# Tuning a helical minibinder against Buttiauxella DnaJ

The starting design is an 87-residue helical minibinder that meets its target, the chaperone protein DnaJ from Buttiauxella, with helices 1 and 3.

Target sequence: MSNQKWYDCNGQEISASRIENVDFTLGIADYDHRVTCKVCCGKGVRNHFYRSNCHNCHGTGYSLITKRTAYQLFALKRIKPVIGRDIEFKTRMAAGNAQADKYNIWYMSHQNVVDAINSSTRENNFLMSLKSILEKKFTLSEKQILAAAKILGVNAGGNSVR

Starting binder: MSEEEKEEKLLRIVDRFAYKFRKILRKYRKNPKKYKKEIKKFVKKAKFFAKIIKKTIKKLEREGKKDALKDFRDAYFDLEILLAIAS

A model of the two together, with the target as the first chain:
């Protein structure tokens, strides 16, 4: 997993653009922590009829801005191993889900051709190569799709902009 | 000074301390012998702040102040993680 990701003490990811004073050996850094102003509810103004600054937060929308600790996963795991394991699991599931989503979108776009390739019994070296690529890499290039469609006599339609 | 203002002042003090503790941790990592006494002082003070924060958390639990409670619990956990790193 990436050692460049940063988390607060609860395991919520902090944008890398907010990170300062990094120590990669300790796995700690600084970030600006902000508490929403309860007087203006984060609006920074007194009321919706006037645009004068909220007296409590002086227009910022925050009653408190302080430096707090950001952690790399390994540092967070030292005392919060349950949170660390949960982050690792969610990251793995999200990556798997994103890959599955990409495949489904691609497949729906090329279903006629892909299904024809997989169901073909023709002894054709090119078609057999495409079957191997599908099994190994899961998708084909647009040129491969068009070529297969021509050989198999199927419409290369779907969501293609051809 | 309202109770909300007192709570925010305490959080500001603790967060400033934790900032200094992170600075000394970075120095201690690079030169442990030079900063050994200083890191021990910060560890002792961090434990003191952790006790104060625990008392404040118990007060906030009785009062049902959910937003303040989360902020103090986060500050407590930050101190505990920094203490673990310093060990």
């Amino acid at each position: 997993m990436s050692n460049q990701k940063w988390y607060d003490c609860n395991g919520q990811e902090i944008s890398a653009s907010r990170i300062e004073n990094v120590d990669f050996t300790l796995g700690i850094a600084d970030y600006d922590h902000r508490v929403t102003c309860k007087v203006c509810c984060g609006k920074g103004v007194r009321n919706h009829f006037y645009r004068s600054n909220c007296h409590n937060c002086h227009g910022t929308g925050y009653s408190l801005i302080t430096k707090r600790t950001a952690y790399q996963l390994f540092a967070l795991k030292r005392i919060k191993p349950v949170i660390g394991r949960d982050i690792e699991f969610k990251t793995r599931m999200a990556a798997g889900n994103a890959q599955a989503d990409k495949y489904n979108i691609w497949y729906m776009s090329h279903q006629n051709v892909v299904d024809a390739i997989n169901s073909s019994t023709r002894e054709n070296n090119f078609l057999m190569s495409l079957k191997s690529i599908l099994e190994k890499k899961f998708t084909l290039s647009e040129k491969q799709i068009l070529a297969a469609a021509k050989i198999l006599g199927v419409n290369a339609g779907g969501n293609s902009v051809r | 000074m309202s109770e909300e203002e007192k709570e925010e002042k305490l959080l500001r003090i603790v967060d400033r301390f934790a900032y200094k503790f992170r600075k000394i941790l970075r120095k201690y990592r690079k030169n442990p012998k030079k900063y050994k006494k200083e890191i021990k002082k910060f560890v002792k003070k961090a434990k003191f702040f952790a006790k104060i924060i625990k008392k404040t958390i118990k007060k906030l639990e009785r009062e049902g102040k959910k937003d303040a409670l989360k902020d103090f619990r986060d500050a407590y956990f930050d101190l505990e993680i920094l203490l673990a790193i310093a060990s």

Helix 1 lies along the target's strands, with binder L11 and R12 against target L64 and binder D15, R22 and R29 pairing with target R68, D30 and D23, respectively. On helix 3, binder F77, D78 and I81 gather around target C9, the last two also reaching target Y71.

Every structure here is a model, and every binding outcome is a prediction drawn from those models, not a measurement. Each mutant is built on and compared with the best design so far, the incumbent.

## 1. R22K + L82K

R22, on helix 1, forms a salt bridge with target D30, hydrogen-bonds to T69 and rests against I28 and R68. L82, on helix 3, only grazes target T69 and Y71. Under R22K + L82K, predicted affinity falls sharply.

K22 keeps target D30 and I28 but lets go of R68 and T69, while K82 hydrogen-bonds to target T69 and Y71. Lysine's smaller bonding repertoire at 22 could be the cost, as could a charge confined at 82.

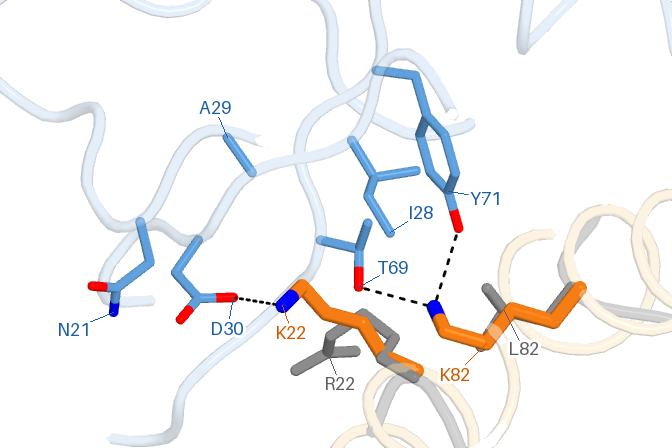
R22K + L82K near target I28, D30, T69 and Y71, with the old binder overlaid on the new pose, old side chains gray, new ones orange and target residues blue. Here and below, any dashes link polar atoms that lie close in one sampled model; the discussion ignores those that don't recur across predictions.

## 2. F77K + D78M

These helix 3 neighbors both touch target C9, and D78 also hydrogen-bonds to target Y71. If F77K + D78M is applied, binding is expected to drop steeply.

K77 stays by target C9 and hydrogen-bonds to N10, but M78 abandons Y71 for target R68 and T69. Giving up an aromatic ring and the Y71 bond together probably undermines this patch.

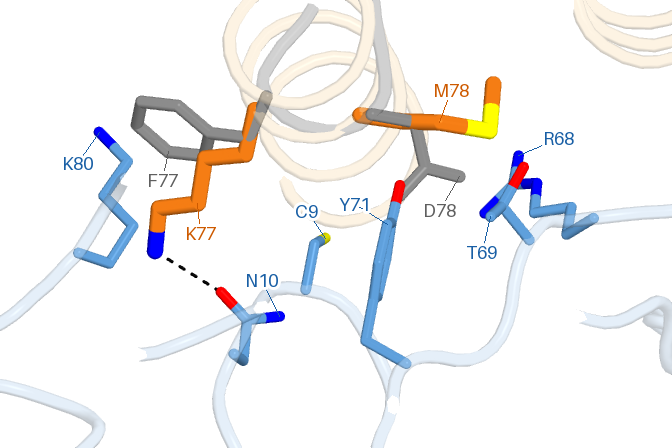
F77K + D78M with target C9, N10, R68, T69 and Y71.

## 3. R26L + F77Y

R26, on helix 1, lies against target D23, and F77 against target C9. The predicted status of R26L + F77Y is affinity far below the incumbent's.

L26 touches target D23 and I28. Y77 keeps target C9, adds F89 and R92, and hydrogen-bonds to D86. These gains don't explain the result, though binder A84 loses its backbone bond to target R78, and leucine may be a poor neighbor for an aspartate.

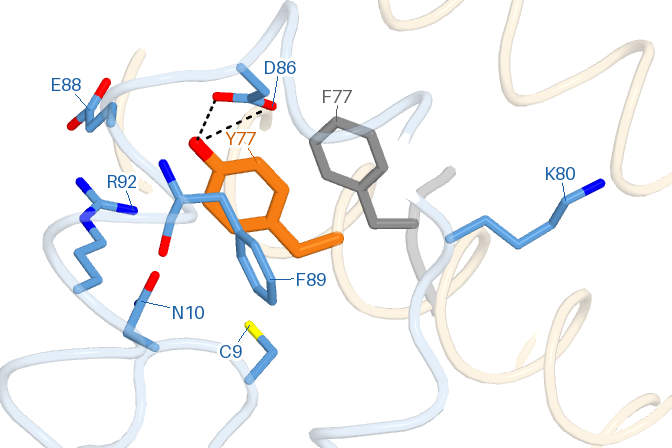
F77Y among target C9, D86, F89 and R92.

## 4. D71H + I85Y

D71, on helix 3, hydrogen-bonds to target H33 and has a salt bridge and a backbone hydrogen bond with R68. I85, near that helix's end, brushes target L26, I28 and R78. What D71H + I85Y does to predicted binding is weaken it.

H71 keeps the hydrogen bonds and touches target V35, but drops the salt bridge. Y85 nestles among target L26, I28, R78 and I79, bonding to R78 and the L26 backbone, while binder A84 again loses R78. The missing acid or the bulky ring may outweigh the additions.

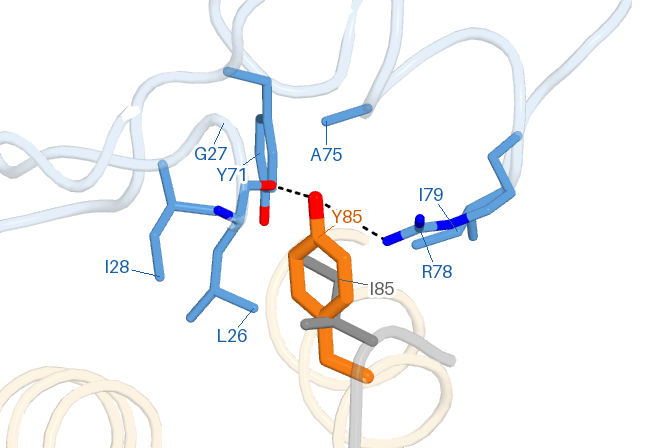
I85Y beside target L26, I28, R78 and I79.

## 5. E4Q + D78E

E4, early in helix 1, hardly reaches target K38. D78 sits against target C9 and bonds to Y71. Under E4Q + D78E, modeled affinity moves downward.

Q4 finds no lasting partner. E78 still touches target Y71 but bonds to T69 instead. Both replacements at 78 have now lost the Y71 bond, suggesting that aspartate's short reach matters, although neither was tested alone.

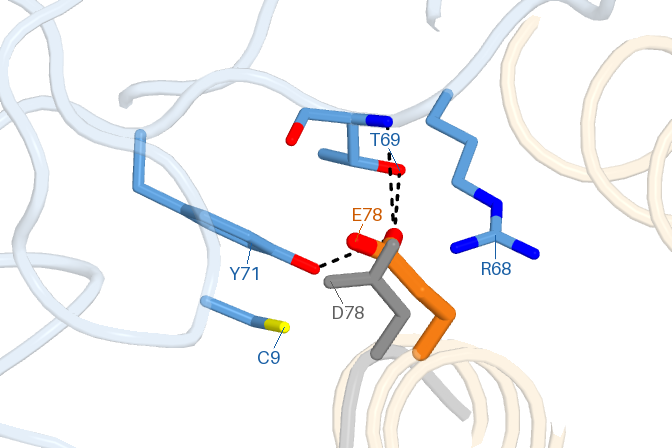
D78E with target C9, T69 and Y71.

## 6. E8D + D67L

E8, on helix 1, hydrogen-bonds to target S63, while D67, on helix 3, has no consistent partner. If E8D + D67L is applied, binding is predicted to go up, making this mutant the incumbent.

D8 keeps target S63 and adds a salt bridge to K38, and L67 leans on that same lysine. Binder D71 also turns to K38, leaving target H33 and its R68 salt bridge. Lysine offers a charged tip and a greasy stem, so surrounding it with acids and a leucine plausibly satisfies both.

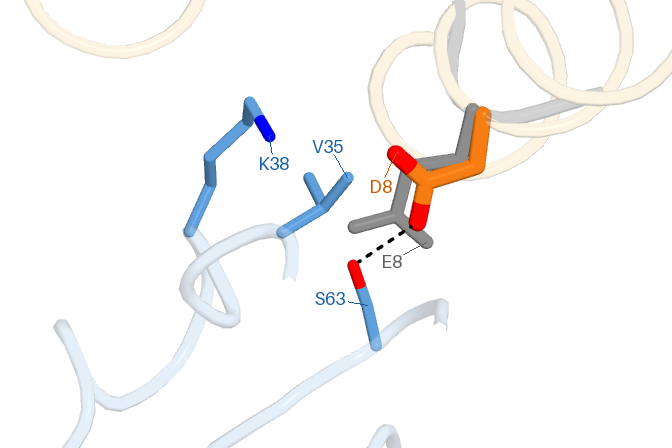
E8D near target K38 and S63, with the old binder overlaid on the new pose.

## 7. R22K + R26H

In the new incumbent, R22 and R26 both pair with target D30. R22 also bonds to target T69 and the K67 backbone, and R26 to the N21 backbone. The predicted status of R22K + R26H is affinity about level with the incumbent, which stays.

K22 holds target D30, I28 and T69, and H26 hydrogen-bonds to target D23. Lysine can evidently serve at 22, which casts suspicion on L82K in mutant 1, though the background differs.

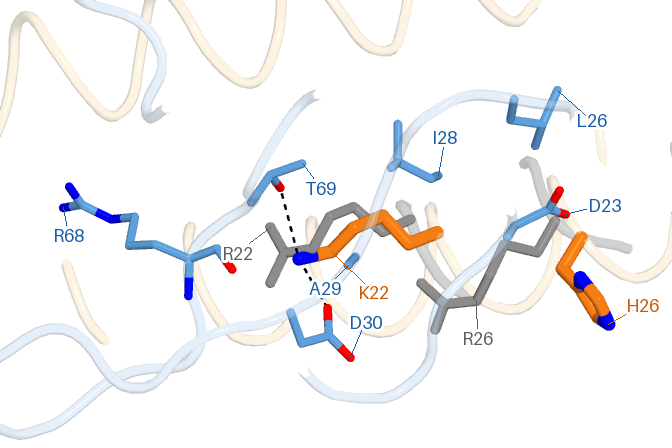
R22K + R26H facing target D23, I28, D30 and T69.

## 8. K66D + L67F

K66, on helix 3, has no regular contact, and L67 rests on target K38. What K66D + L67F does to computed binding is leave it about as is.

D66 merely skims target Q99. F67 moves to target C41 and Y103, and binder D71 swaps K38 for target H33 and V35. This looks like an even trade of contacts, and neither mutation is kept.

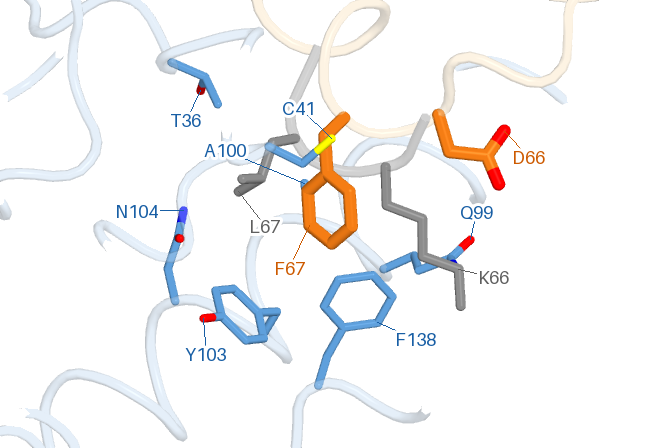
K66D + L67F near target C41, Q99 and Y103.

## 9. D8S + R29K

D8 binds target K38 and S63. R29, far along helix 1, pairs with target D23 and lies against T25 and L26. Under D8S + R29K, predicted affinity declines.

S8 scarcely touches the target, K29 keeps only target L26, and binder D71 loses K38 too. Salt bridges vanish at both ends of helix 1, and either loss could be responsible.

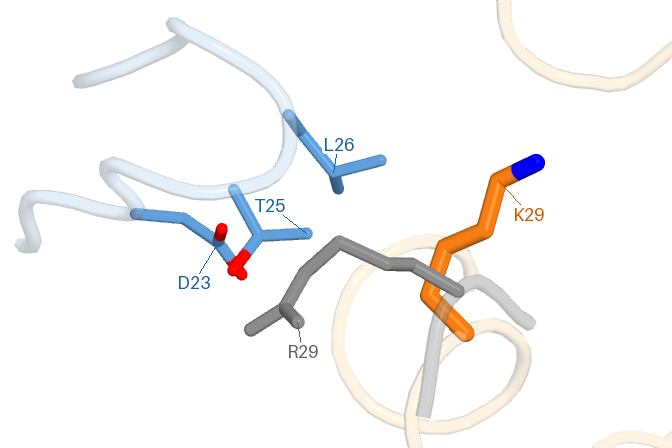
R29K by target D23, T25 and L26.

## 10. E4H + A75L

E4 makes only glancing contact with target K38, as does A75, on helix 3, with target R68. If E4H + A75L is applied, binding is expected to rise, and this mutant becomes the incumbent.

H4 settles on target V39 and L75 on target R68, while binder D71 regains its bond to target H33. Both mutations seem to fill unused space, with leucine suiting arginine's aliphatic stem, but their shares can't be separated.

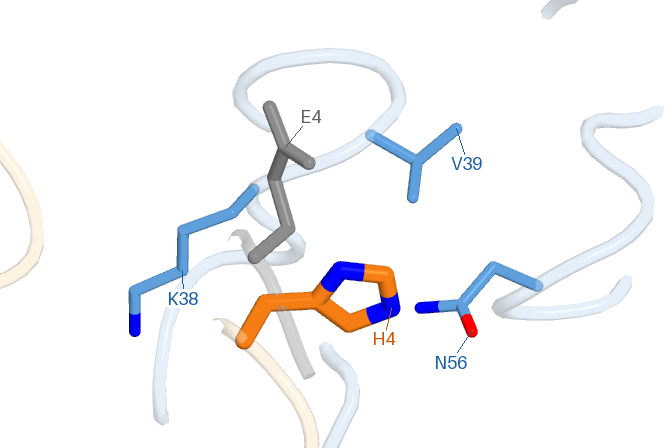
E4H next to target K38 and V39.

## 11. D71E + A84D

D71 now links target H33 and K38, and A84, late in helix 3, makes its backbone bond with target R78. The modeled status of D71E + A84D is affinity retained, without displacing the incumbent.

E71 keeps target H33, touches V35 and switches its salt bridge to R68. D84 pairs with target R78 and touches I79. Each exchanges one polar link for another, which may be why little changes.

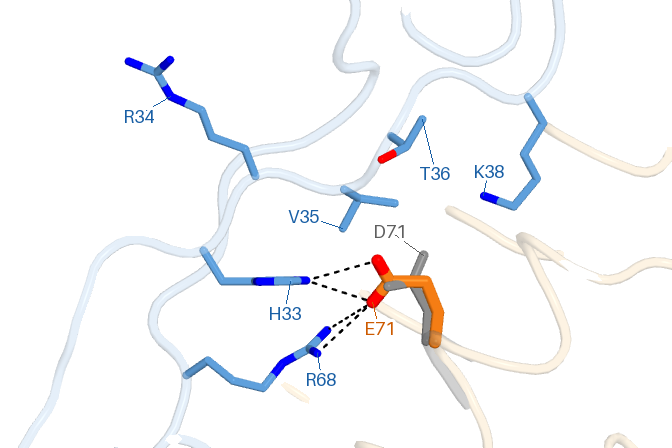
D71E amid target H33, V35, K38 and R68.

## 12. D15A + R29A

D15, midway along helix 1, bonds to target T66 and pairs with R68, while R29 pairs with target D23. What D15A + R29A does to predicted binding is leave it essentially unchanged.

A15 just rests on target T66 and A29 on target L26. Binder D71 picks up R68, perhaps compensating. Since the salt bridge at 29 appears dispensable, D8S becomes the likelier cause of mutant 9's decline.

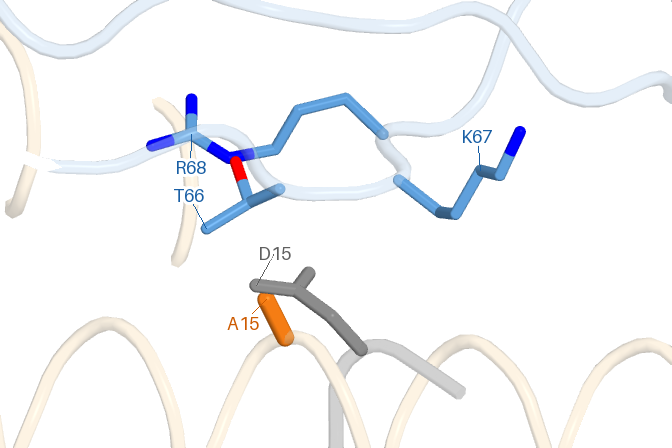
D15A against target T66 and R68.

## 13. R12Q + D71E

R12, on helix 1, lies on target L64, and D71 binds target H33 and K38. Under R12Q + D71E, computed affinity hardly moves.

Q12 keeps the L64 contact, which presumably needs a side-chain stem more than a charge. E71 again trades target K38 for R68.

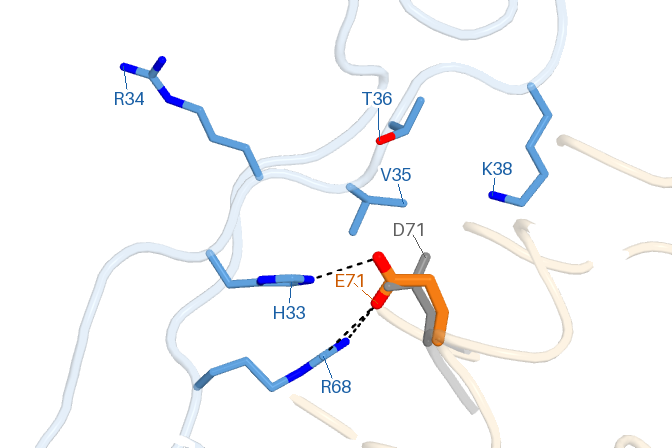
D71E with target H33, V35, K38 and R68.

## 14. Y28H + A84D

Y28, on helix 1, has no persistent target contact, and A84 bonds through its backbone to target R78. If Y28H + A84D is applied, binding is predicted to stay flat.

H28 is equally uninvolved, and D84 again pairs with target R78. At the interface's edge, that salt bridge may barely repay the cost of displacing water.

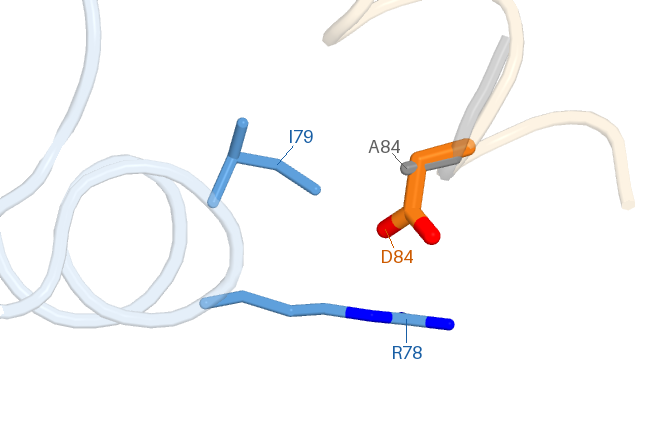
A84D alongside target R78 and I79.

## 15. L25W + D74Y

L25, on helix 1, lightly touches target L26. D74, on helix 3, sits on target C9, bonds to N10 and pairs with R92. The predicted status of L25W + D74Y is affinity greatly diminished.

W25 presses on target L26, and Y74 spreads over target D8, C9, N10 and H33 without the aspartate's polar links. The binder shifts, with its R22 slipping off target I28 and its R26 and R29 losing their packing on target D23. One or both rings are probably too bulky for the original fit.

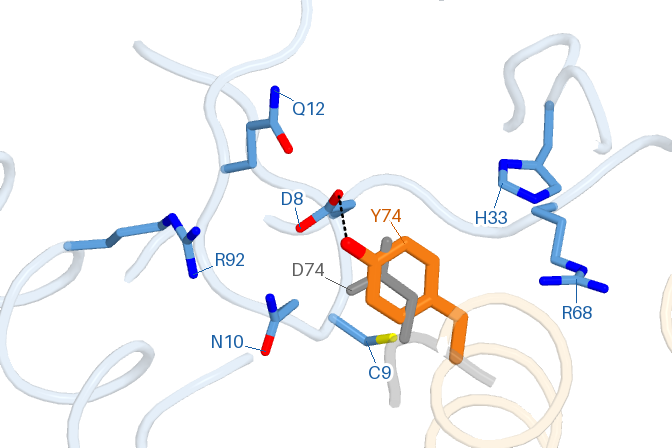
D74Y around target D8, C9, N10, H33 and R92.

## 16. L11I + D71E

L11, on helix 1, now touches target V35, and D71 holds target H33 and K38. What L11I + D71E does to modeled binding is leave it about level.

I11 reaches target V35 and L64, so this nonpolar spot seems to accept either isomer. E71 repeats its switch to target R68.

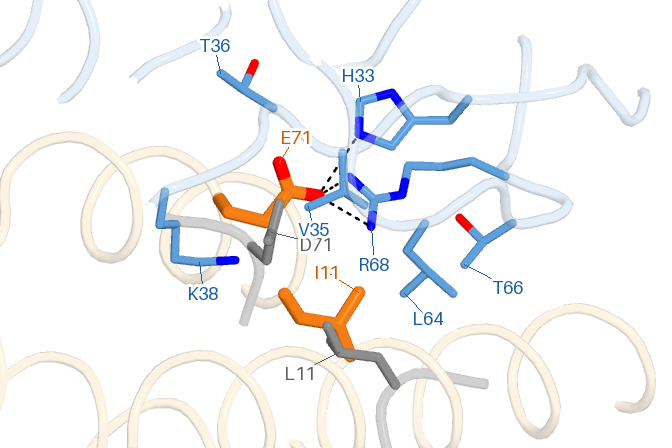
L11I + D71E near target H33, V35, L64 and R68.

## 17. D15A + A84D

D15 engages target T66 and R68, and A84 engages target R78. Under D15A + A84D, predicted affinity holds roughly steady.

A15 retains only a touch on target T66, while D84 pairs with target R78. Each has appeared in other neutral mutants, so both are more likely harmless than canceling out.

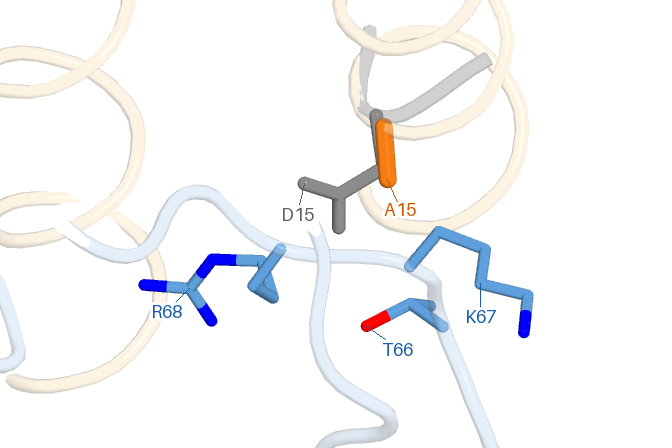
D15A by target T66 and R68.

## What this target wants

The best design is mutant 10, carrying E4H + E8D + D67L + A75L. It is predicted to bind better than the start, with a confidently modeled interface.

Final binder: MSEHEKEDKLLRIVDRFAYKFRKILRKYRKNPKKYKKEIKKFVKKAKFFAKIIKKTIKKLEREGKKLALKDFRDLYFDLEILLAIAS

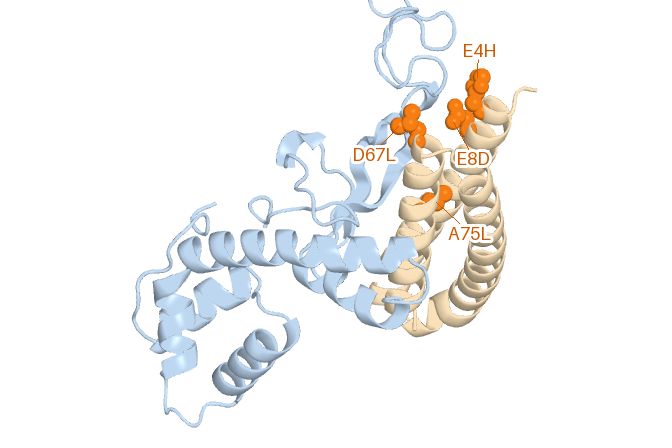
The final complex, with the target pale blue, the binder pale orange and side chains that differ from the start as orange spheres.

The predictions favor a short acid at binder position 8, facing target K38 and S63, and a nonpolar side chain at 67, either leucine or phenylalanine. They also favor histidine at 4 together with leucine at 75, covering target V39 and R68. Position 71 takes either acid, pairing with target K38 or R68.

Along helix 3, they favor keeping D74 by target N10 and R92, F77 against target C9, and D78 bonded to target Y71. Every mutant altering these fares worse, though always with a second mutation present. On helix 1, a basic residue at 22 holds target D30, and an aliphatic one at 11 covers target V35. Binder positions 12, 15, 26, 28, 29, 66 and 84 each tolerate at least one substitution.

The predictions argue against lysine at 82, losing the acid at 8 or 71, and large aromatics at 25, 74 or 85, with the same caveat about paired mutations. Extra contacts alone are a poor guide: the gains come with modest changes that complement the target's side chains and preserve the fit around its C9 and Y71.